Biochemist: The target is 3-deoxy-manno-octulosonate cytidylyltransferase from Streptomyces: MAHGALAVNAYTELDDAVAVLDHNVVKVVIEANGNALMFSRQPIPYPRGDRPRYLRQLGLYGFTGTALRLFQQLPQGPLERTEGVEMLRFIEHGHGVRMLCVADDGLAVDTPEDLARASATLRSRVARHLSP

The starting design is a 91-residue minibinder: DVEIEQLSENEVQAVARLKKGQALTFTFTFKDKNGKTRTDTLTLVGDEDGEVFVFFYNEEILVGSVLEVRYEPDEDGPSTTSTLTINAENR

A model of the two together, with the target as the first chain:
Amino acid sequence: MAHGALAVNAYTELDDAVAVLDHNVVKVVIEANGNALMFSRQPIPYPRGDRPRYLRQLGLYGFTGTALRLFQQLPQGPLERTEGVEMLRFIEHGHGVRMLCVADDGLAVDTPEDLARASATLRSRVARHLSP
Amino acid sequence: DVEIEQLSENEVQAVARLKKGQALTFTFTFKDKNGKTRTDTLTLVGDEDGEVFVFFYNEEILVGSVLEVRYEPDEDGPSTTSTLTINAENR
């Protein structure tokens, strides 16, 4: 188990300025231990100082059965509802999401409708698998 | 030992059973709509004996192509590979 994380989620580096500004692309900032600090459709972090390396959340997720059951039991919080990013549910309730870097083979997720559908599909499929 | 299932033309689920502390690395190899081969990798470690779930979502998966999922344990043992032909969501 990595650093108290309940779930894992893939990320990759962004080196495309258009993608950094694209609100369909979810950016993630990661703490020193490898867990997500925040996901946002805005470019985070703000480059007041050094130029940051922007990171993109990808559509590859891993859960134990325990993590999936917890996800279904947790209520949506205001950050998840505002950003439309399901992994914020864990973070808002004090649970870690371990971020794992994917090699530069890039996933292209190009539309907000696709991301919203993916999130809804994941929730629906998880509920089916956990219901005896 | 590992079950894979296409959930939609852009989404695949893999389910495996792990013992507590056992690590398993999933490598998804697929062809995108431009014909380029892509690889994504994720490692899970079981927190109790039971099922673990990997969800792979990608809008660029080429319908009609073969998705390869490679399963690599962290202990002595062979890696295994499953394949799945990606079908359109047509019934």

Where do they meet?

Structural biologist: The structures and the changes in binding are all computed, and none is confirmed by measurement. The binder's strand 5 pairs with the target's backbone from G59 to G65. Beside it, binder L42 and L44 on strand 4 cover a hydrophobic patch around target V8, L60 and L100. Other contacts reach target L107, R125 and H129.

Biochemist: The first step is F53H, on strand 5. What happens?

Structural biologist: It is predicted to strengthen binding and becomes the running best. Histidine keeps the backbone hydrogen bond to target F63 and the contact with L68, but leaves G65 and H129. The binder repositions, losing other contacts with target R125 and H129, while its D49 gains a hydrogen bond to target T66. The smaller, more polar ring may suit this new fit.

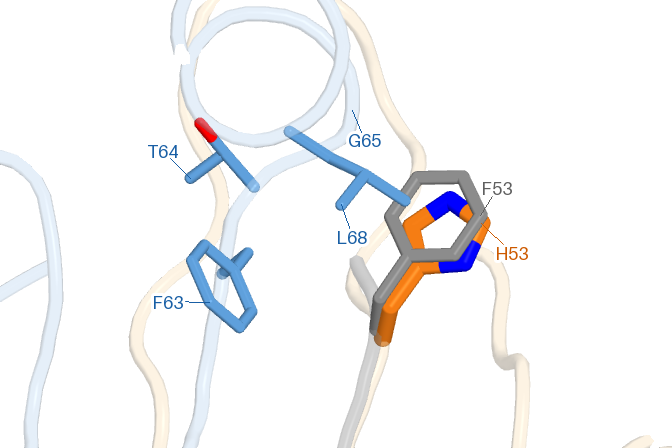
F53H near target F63, T64, G65 and L68, with the old side chain gray, the new one orange and target residues blue. Dashes in these pictures mark polar contacts in a single prediction; a bond that most other predictions lack is treated as absent in the text.

Biochemist: What about F28L, on strand 3?

Structural biologist: That variant is expected to be a weaker binder. Phenylalanine rests against target L60, whereas leucine finds no lasting contact, probably for lack of reach. Binder L44, D47 and D49 also lose contacts as the pose moves.

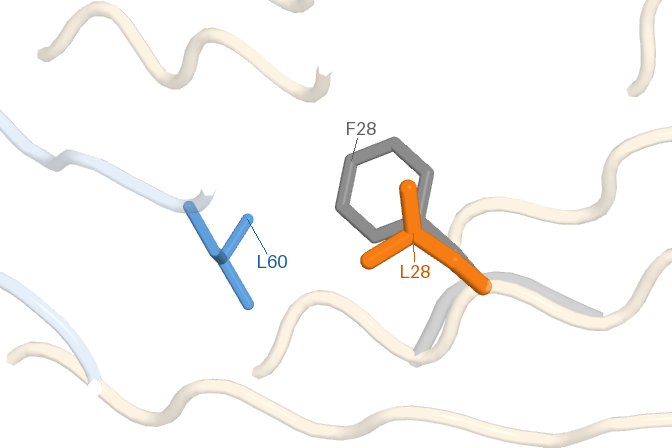
F28L beside target L60.

Biochemist: And L42H, on strand 4?

Structural biologist: It is far inferior by the score. Leucine nestles against target V8, L60 and Y61, but with histidine no reliable binding arrangement emerges. A polar ring is presumably costly to bury in such a greasy patch.

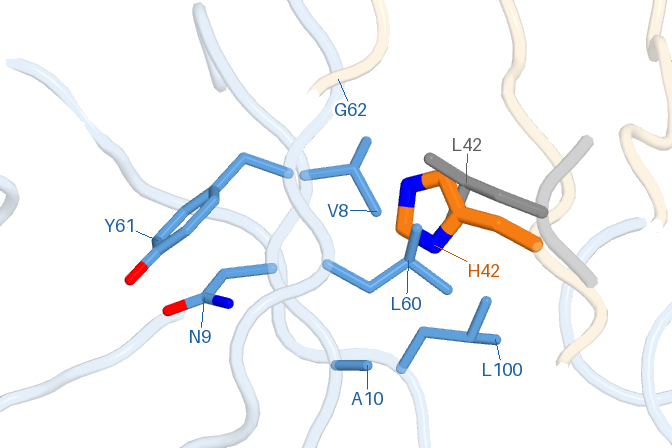
L42H with target V8, N9, A10, L60, Y61, G62 and L100.

Biochemist: How does T37K fare, on the same strand?

Structural biologist: Predicted binding is essentially unchanged, and the edit is not kept. Threonine only grazes target L107 and lysine makes no consistent contact, so little seems to be at stake.

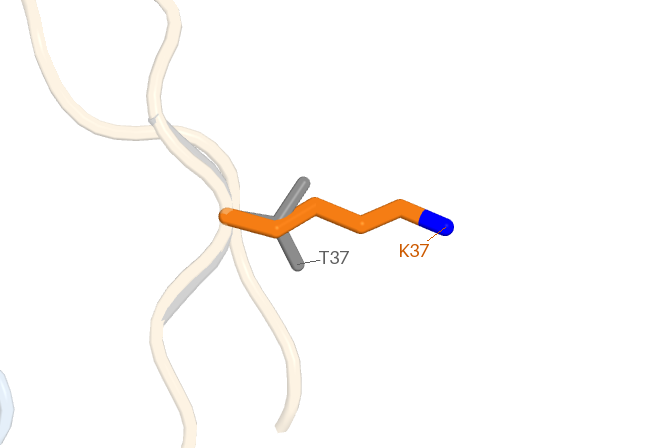
T37K, with no target residue close enough to draw.

Biochemist: What does Y57F do, on strand 5?

Structural biologist: It is predicted to weaken binding greatly. Tyrosine lies against target G59 and hydrogen-bonds to it through the backbone. Phenylalanine instead bonds to the backbone of target F63 and G65 and touches V126 and L130, so the strand pairing is rearranged. The contacts don't show why losing a hydroxyl does so much.

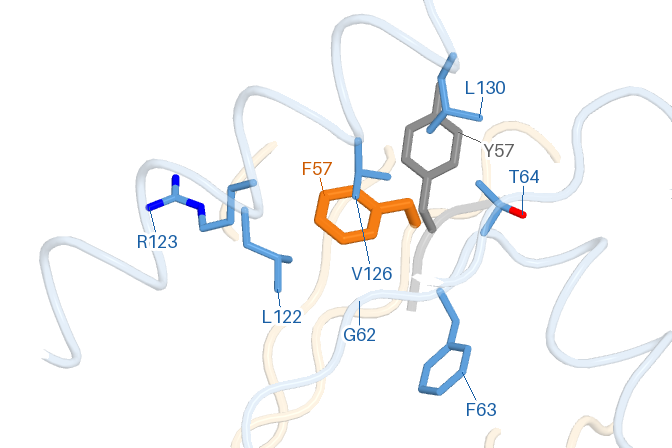
Y57F with target G62, F63, T64, L122, R123, V126 and L130.

Biochemist: What comes of T37I/L44F/P78K/S82Q?

Structural biologist: The combination is superior by the score and becomes the running best. On strand 4, I37 touches target V109 and bonds to its backbone. F44 retains leucine's contacts with target V8 and G62 and adds L6, F63 and T64, plausibly filling the patch better. Positions 78 and 82 stay off the interface. Binder R38 gains a salt bridge to target D105, though binder D40 now sits near that same negative charge, and D49 loses its bond to target T66. No single edit can be credited.

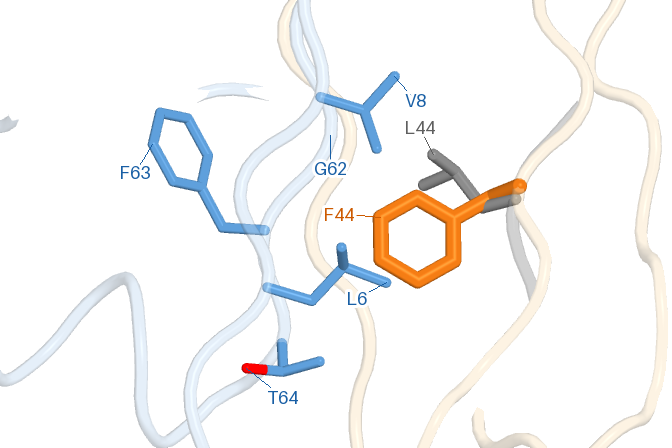
L44F with target L6, V8, G62, F63 and T64.

Biochemist: Then D40V, on strand 4?

Structural biologist: Weaker binding is predicted. Valine removes the like-charge pairing with target D105 and touches L60, but the binder moves and its F44 loses target F63 and T64. That loss may outweigh the relief.

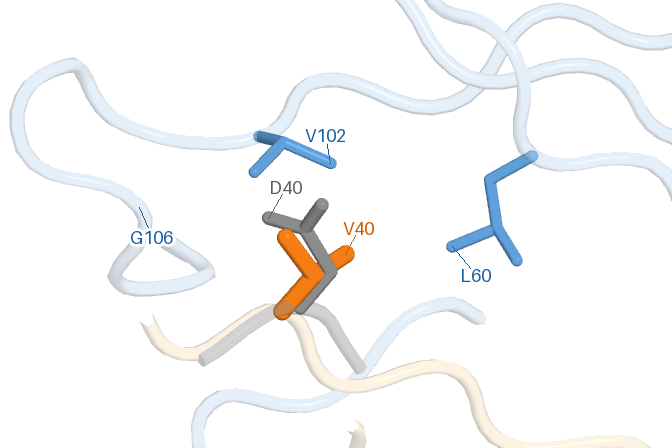
D40V with target L60, V102 and G106.

Biochemist: And E68D, on the binder's strand 6?

Structural biologist: It is inferior by the score. Neither side chain has a stable target contact. The pose changes and binder R38 loses its salt bridge to target D105, so any effect looks indirect.

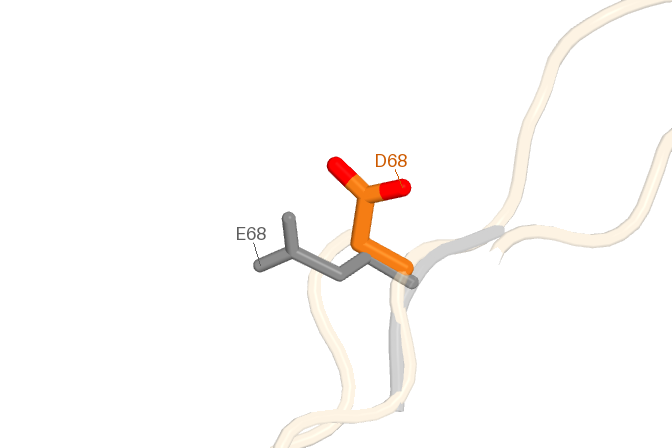
Binder edit E68D, with no target residue near enough to show.

Biochemist: What about Y57G?

Structural biologist: This is expected to be a much weaker binder. The backbone bond to target G59 survives, but the packing against it goes, and binder R38 switches from target D105 to D104. Glycine may also loosen the strand. Since phenylalanine fares badly too, a ring alone seems insufficient here.

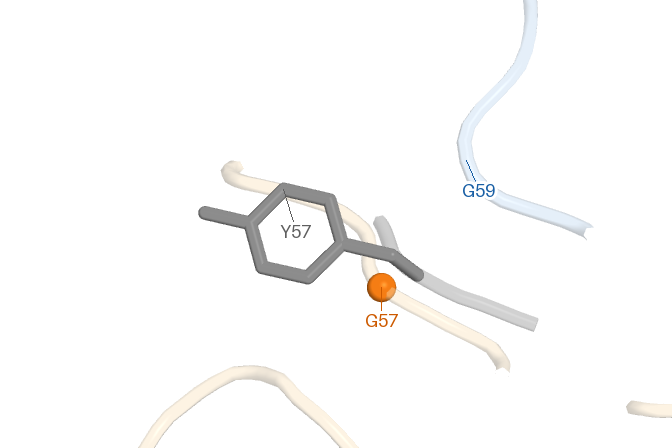
Y57G beside target G59.

Biochemist: How about F55Y, in the middle of strand 5?

Structural biologist: The edit is predicted to weaken binding. Tyrosine keeps the backbone bond to target Y61 and the contacts with Y61 and F63, but loses L68. Its hydroxyl may be unwelcome among those nonpolar surfaces.

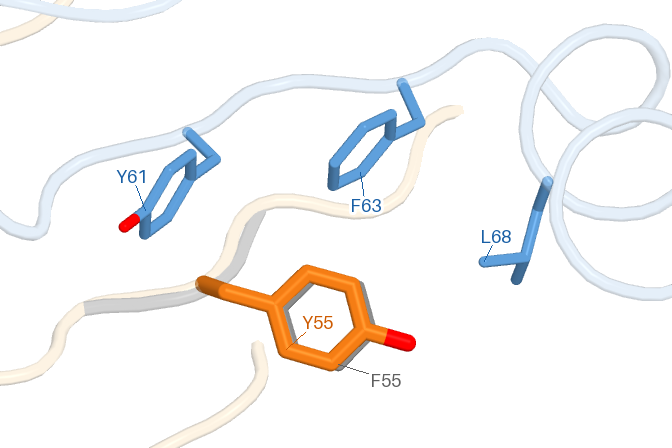
F55Y with target Y61, F63 and L68.

Biochemist: And F44L/V52P/H53W/V66D together?

Structural biologist: By the score, that set is far inferior. No dependable complex is predicted, so there are no new contacts to compare. Leucine shrinks the side chain covering target L6 and V8, proline removes a backbone NH from the pairing strand, and tryptophan adds bulk near target L68. Aspartate puts a charge on strand 6, away from the target. Any of these could contribute.

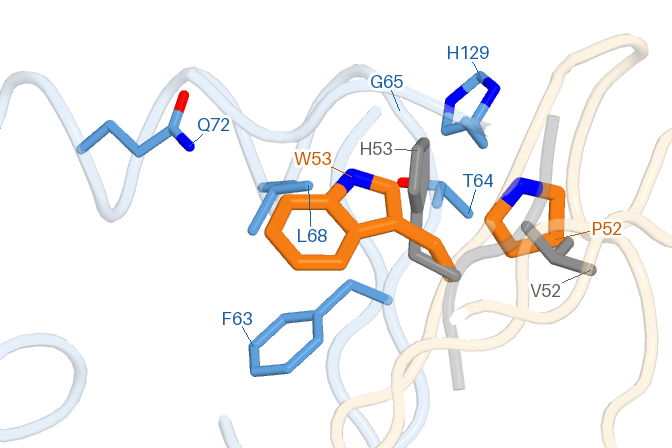
H53W and V52P laid onto the earlier pose, with target F63, T64, G65, L68, Q72 and H129.

Biochemist: What does D40Q give?

Structural biologist: It is expected to be a stronger binder and takes over as the running best. Aspartate sits near negative target D105, whereas neutral glutamine lies against D104 and hydrogen-bonds to it. Binder R38 moves its salt bridge from D105 to D104, and L42 picks up target Y61. Valine also removes the charge yet fares worse, which suggests that the polar contact matters.

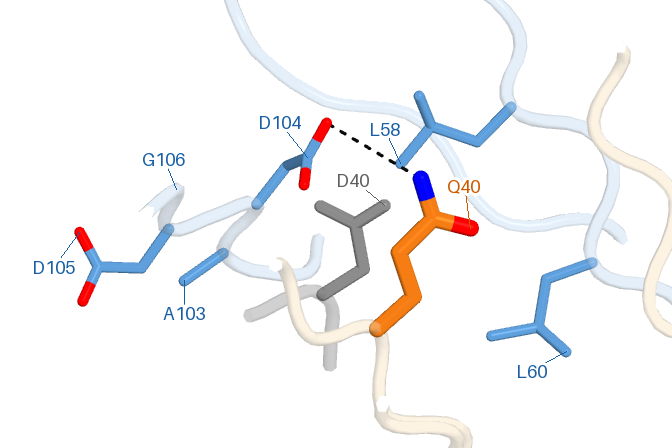
D40Q with target L58, L60, A103, D104, D105 and G106.

Biochemist: And its neighbour on the strand, R38Y?

Structural biologist: Binding is predicted to weaken. Arginine forms the salt bridge with target D104 and rests on G106, while tyrosine merely brushes D105, G106 and L107. An uncharged ring probably suits this acidic stretch less well. Binder E48 and Y57 also lose packing contacts.

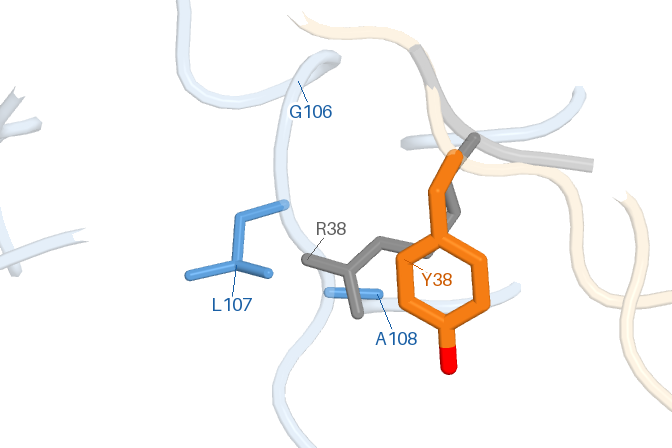
R38Y with target G106, L107 and A108.

Biochemist: What happens with T43N/E48D/E51D/V52A?

Structural biologist: The group is inferior by the score. Loop residue E48 touches target T64 and hydrogen-bonds to T66, and the shorter aspartate does neither. Position 51 keeps its backbone bond to target G65, and positions 43 and 52 remain marginal. Binder F44 and D47 lose target L6. Lost reach at 48 is a plausible cause, but it isn't isolated.

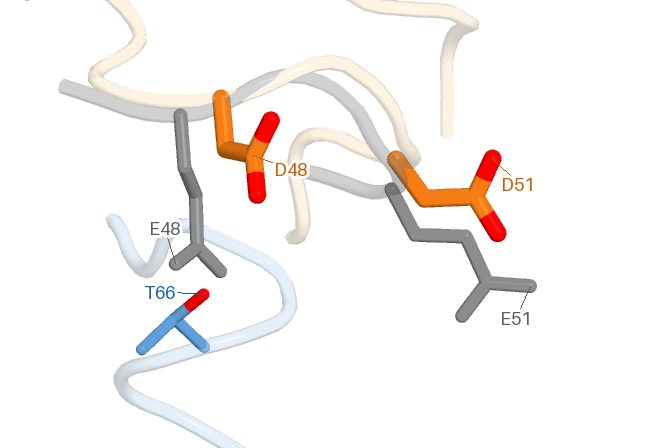
E48D and E51D, shown with target T66.

Biochemist: What about Q22E, on strand 3?

Structural biologist: It is about level by the score and is not carried forward. Neither residue engages the target, so the added charge apparently has little to act on.

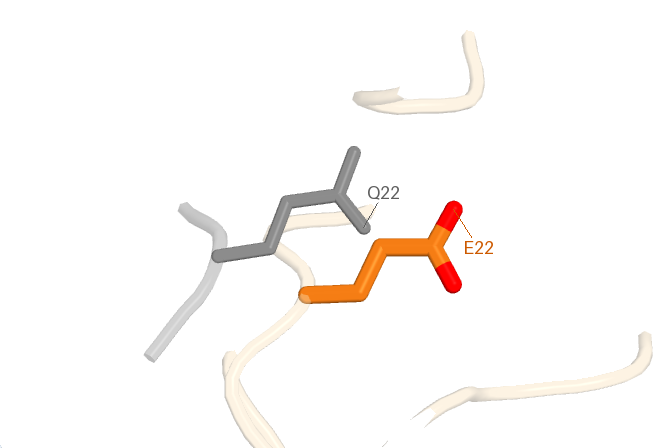
Q22E, with no target residue within drawing range.

Biochemist: And T29V, on that strand?

Structural biologist: No real change in binding is predicted, so threonine stays. The side chains are similar in shape, and neither holds a contact with the target.

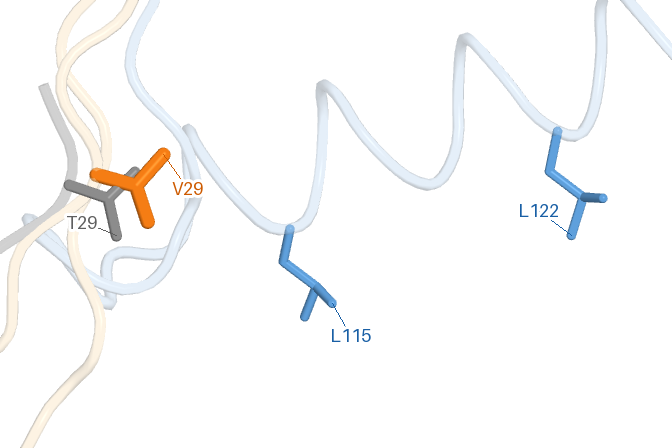
T29V with target L115 and L122.

Biochemist: How does T27S fare?

Structural biologist: It is expected to bind about as well, and it isn't kept. Threonine makes no persistent contact, and serine just skims target S119. Binder R38 loses its salt bridge to target D104 without evident cost, a caution against resting too much on that bond.

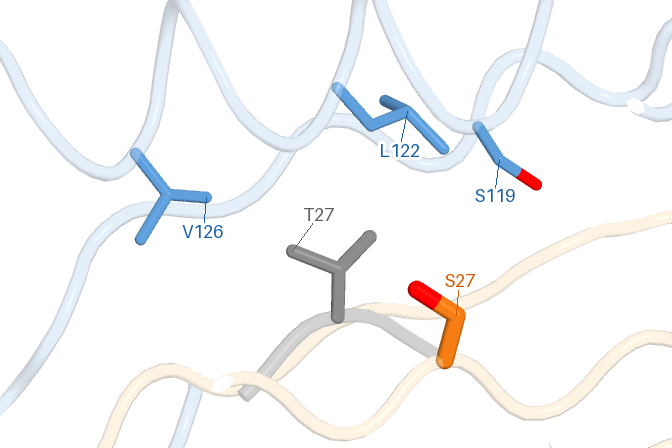
T27S with target S119, L122 and V126.

Biochemist: Which design is best overall?

Structural biologist: The one carrying T37I/D40Q/L44F/F53H/P78K/S82Q. It is far superior to the start by the score, and its interface is predicted with confidence: DVEIEQLSENEVQAVARLKKGQALTFTFTFKDKNGKIRTQTLTFVGDEDGEVHVFFYNEEILVGSVLEVRYEPDEDGKSTTQTLTINAENR

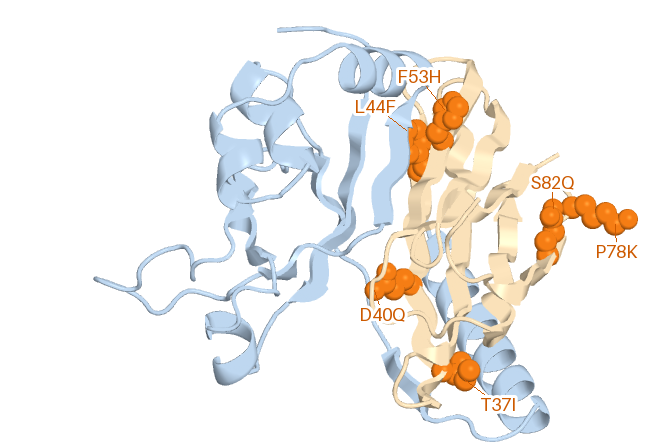
The final complex, with the target pale blue, the binder pale orange and the side chains that differ from the start as orange spheres.

Biochemist: So what does this target want from a binder?

Structural biologist: The predictions favor a strand that pairs with target G59, Y61, F63 and G65 through binder positions 57, 55, 53 and 51. Along it, they prefer tyrosine at 57, phenylalanine at 55 and histidine at 53. The hydrophobic patch around target V8 and L60 calls for nonpolar side chains: leucine at 42, phenylalanine at 28 and probably phenylalanine at 44, though that edit is never tested alone. Facing target D104 and D105, they favor glutamine at 40 and arginine at 38, while glutamate at 48 may help by reaching target T66.

They disfavor histidine at 42, an added hydroxyl at 55, a shorter side chain at 28, phenylalanine or glycine at 57, and aspartate or valine at 40. The edits tried at 22, 27 and 29 make little predicted difference, but E68D suggests that even a position off the interface can matter.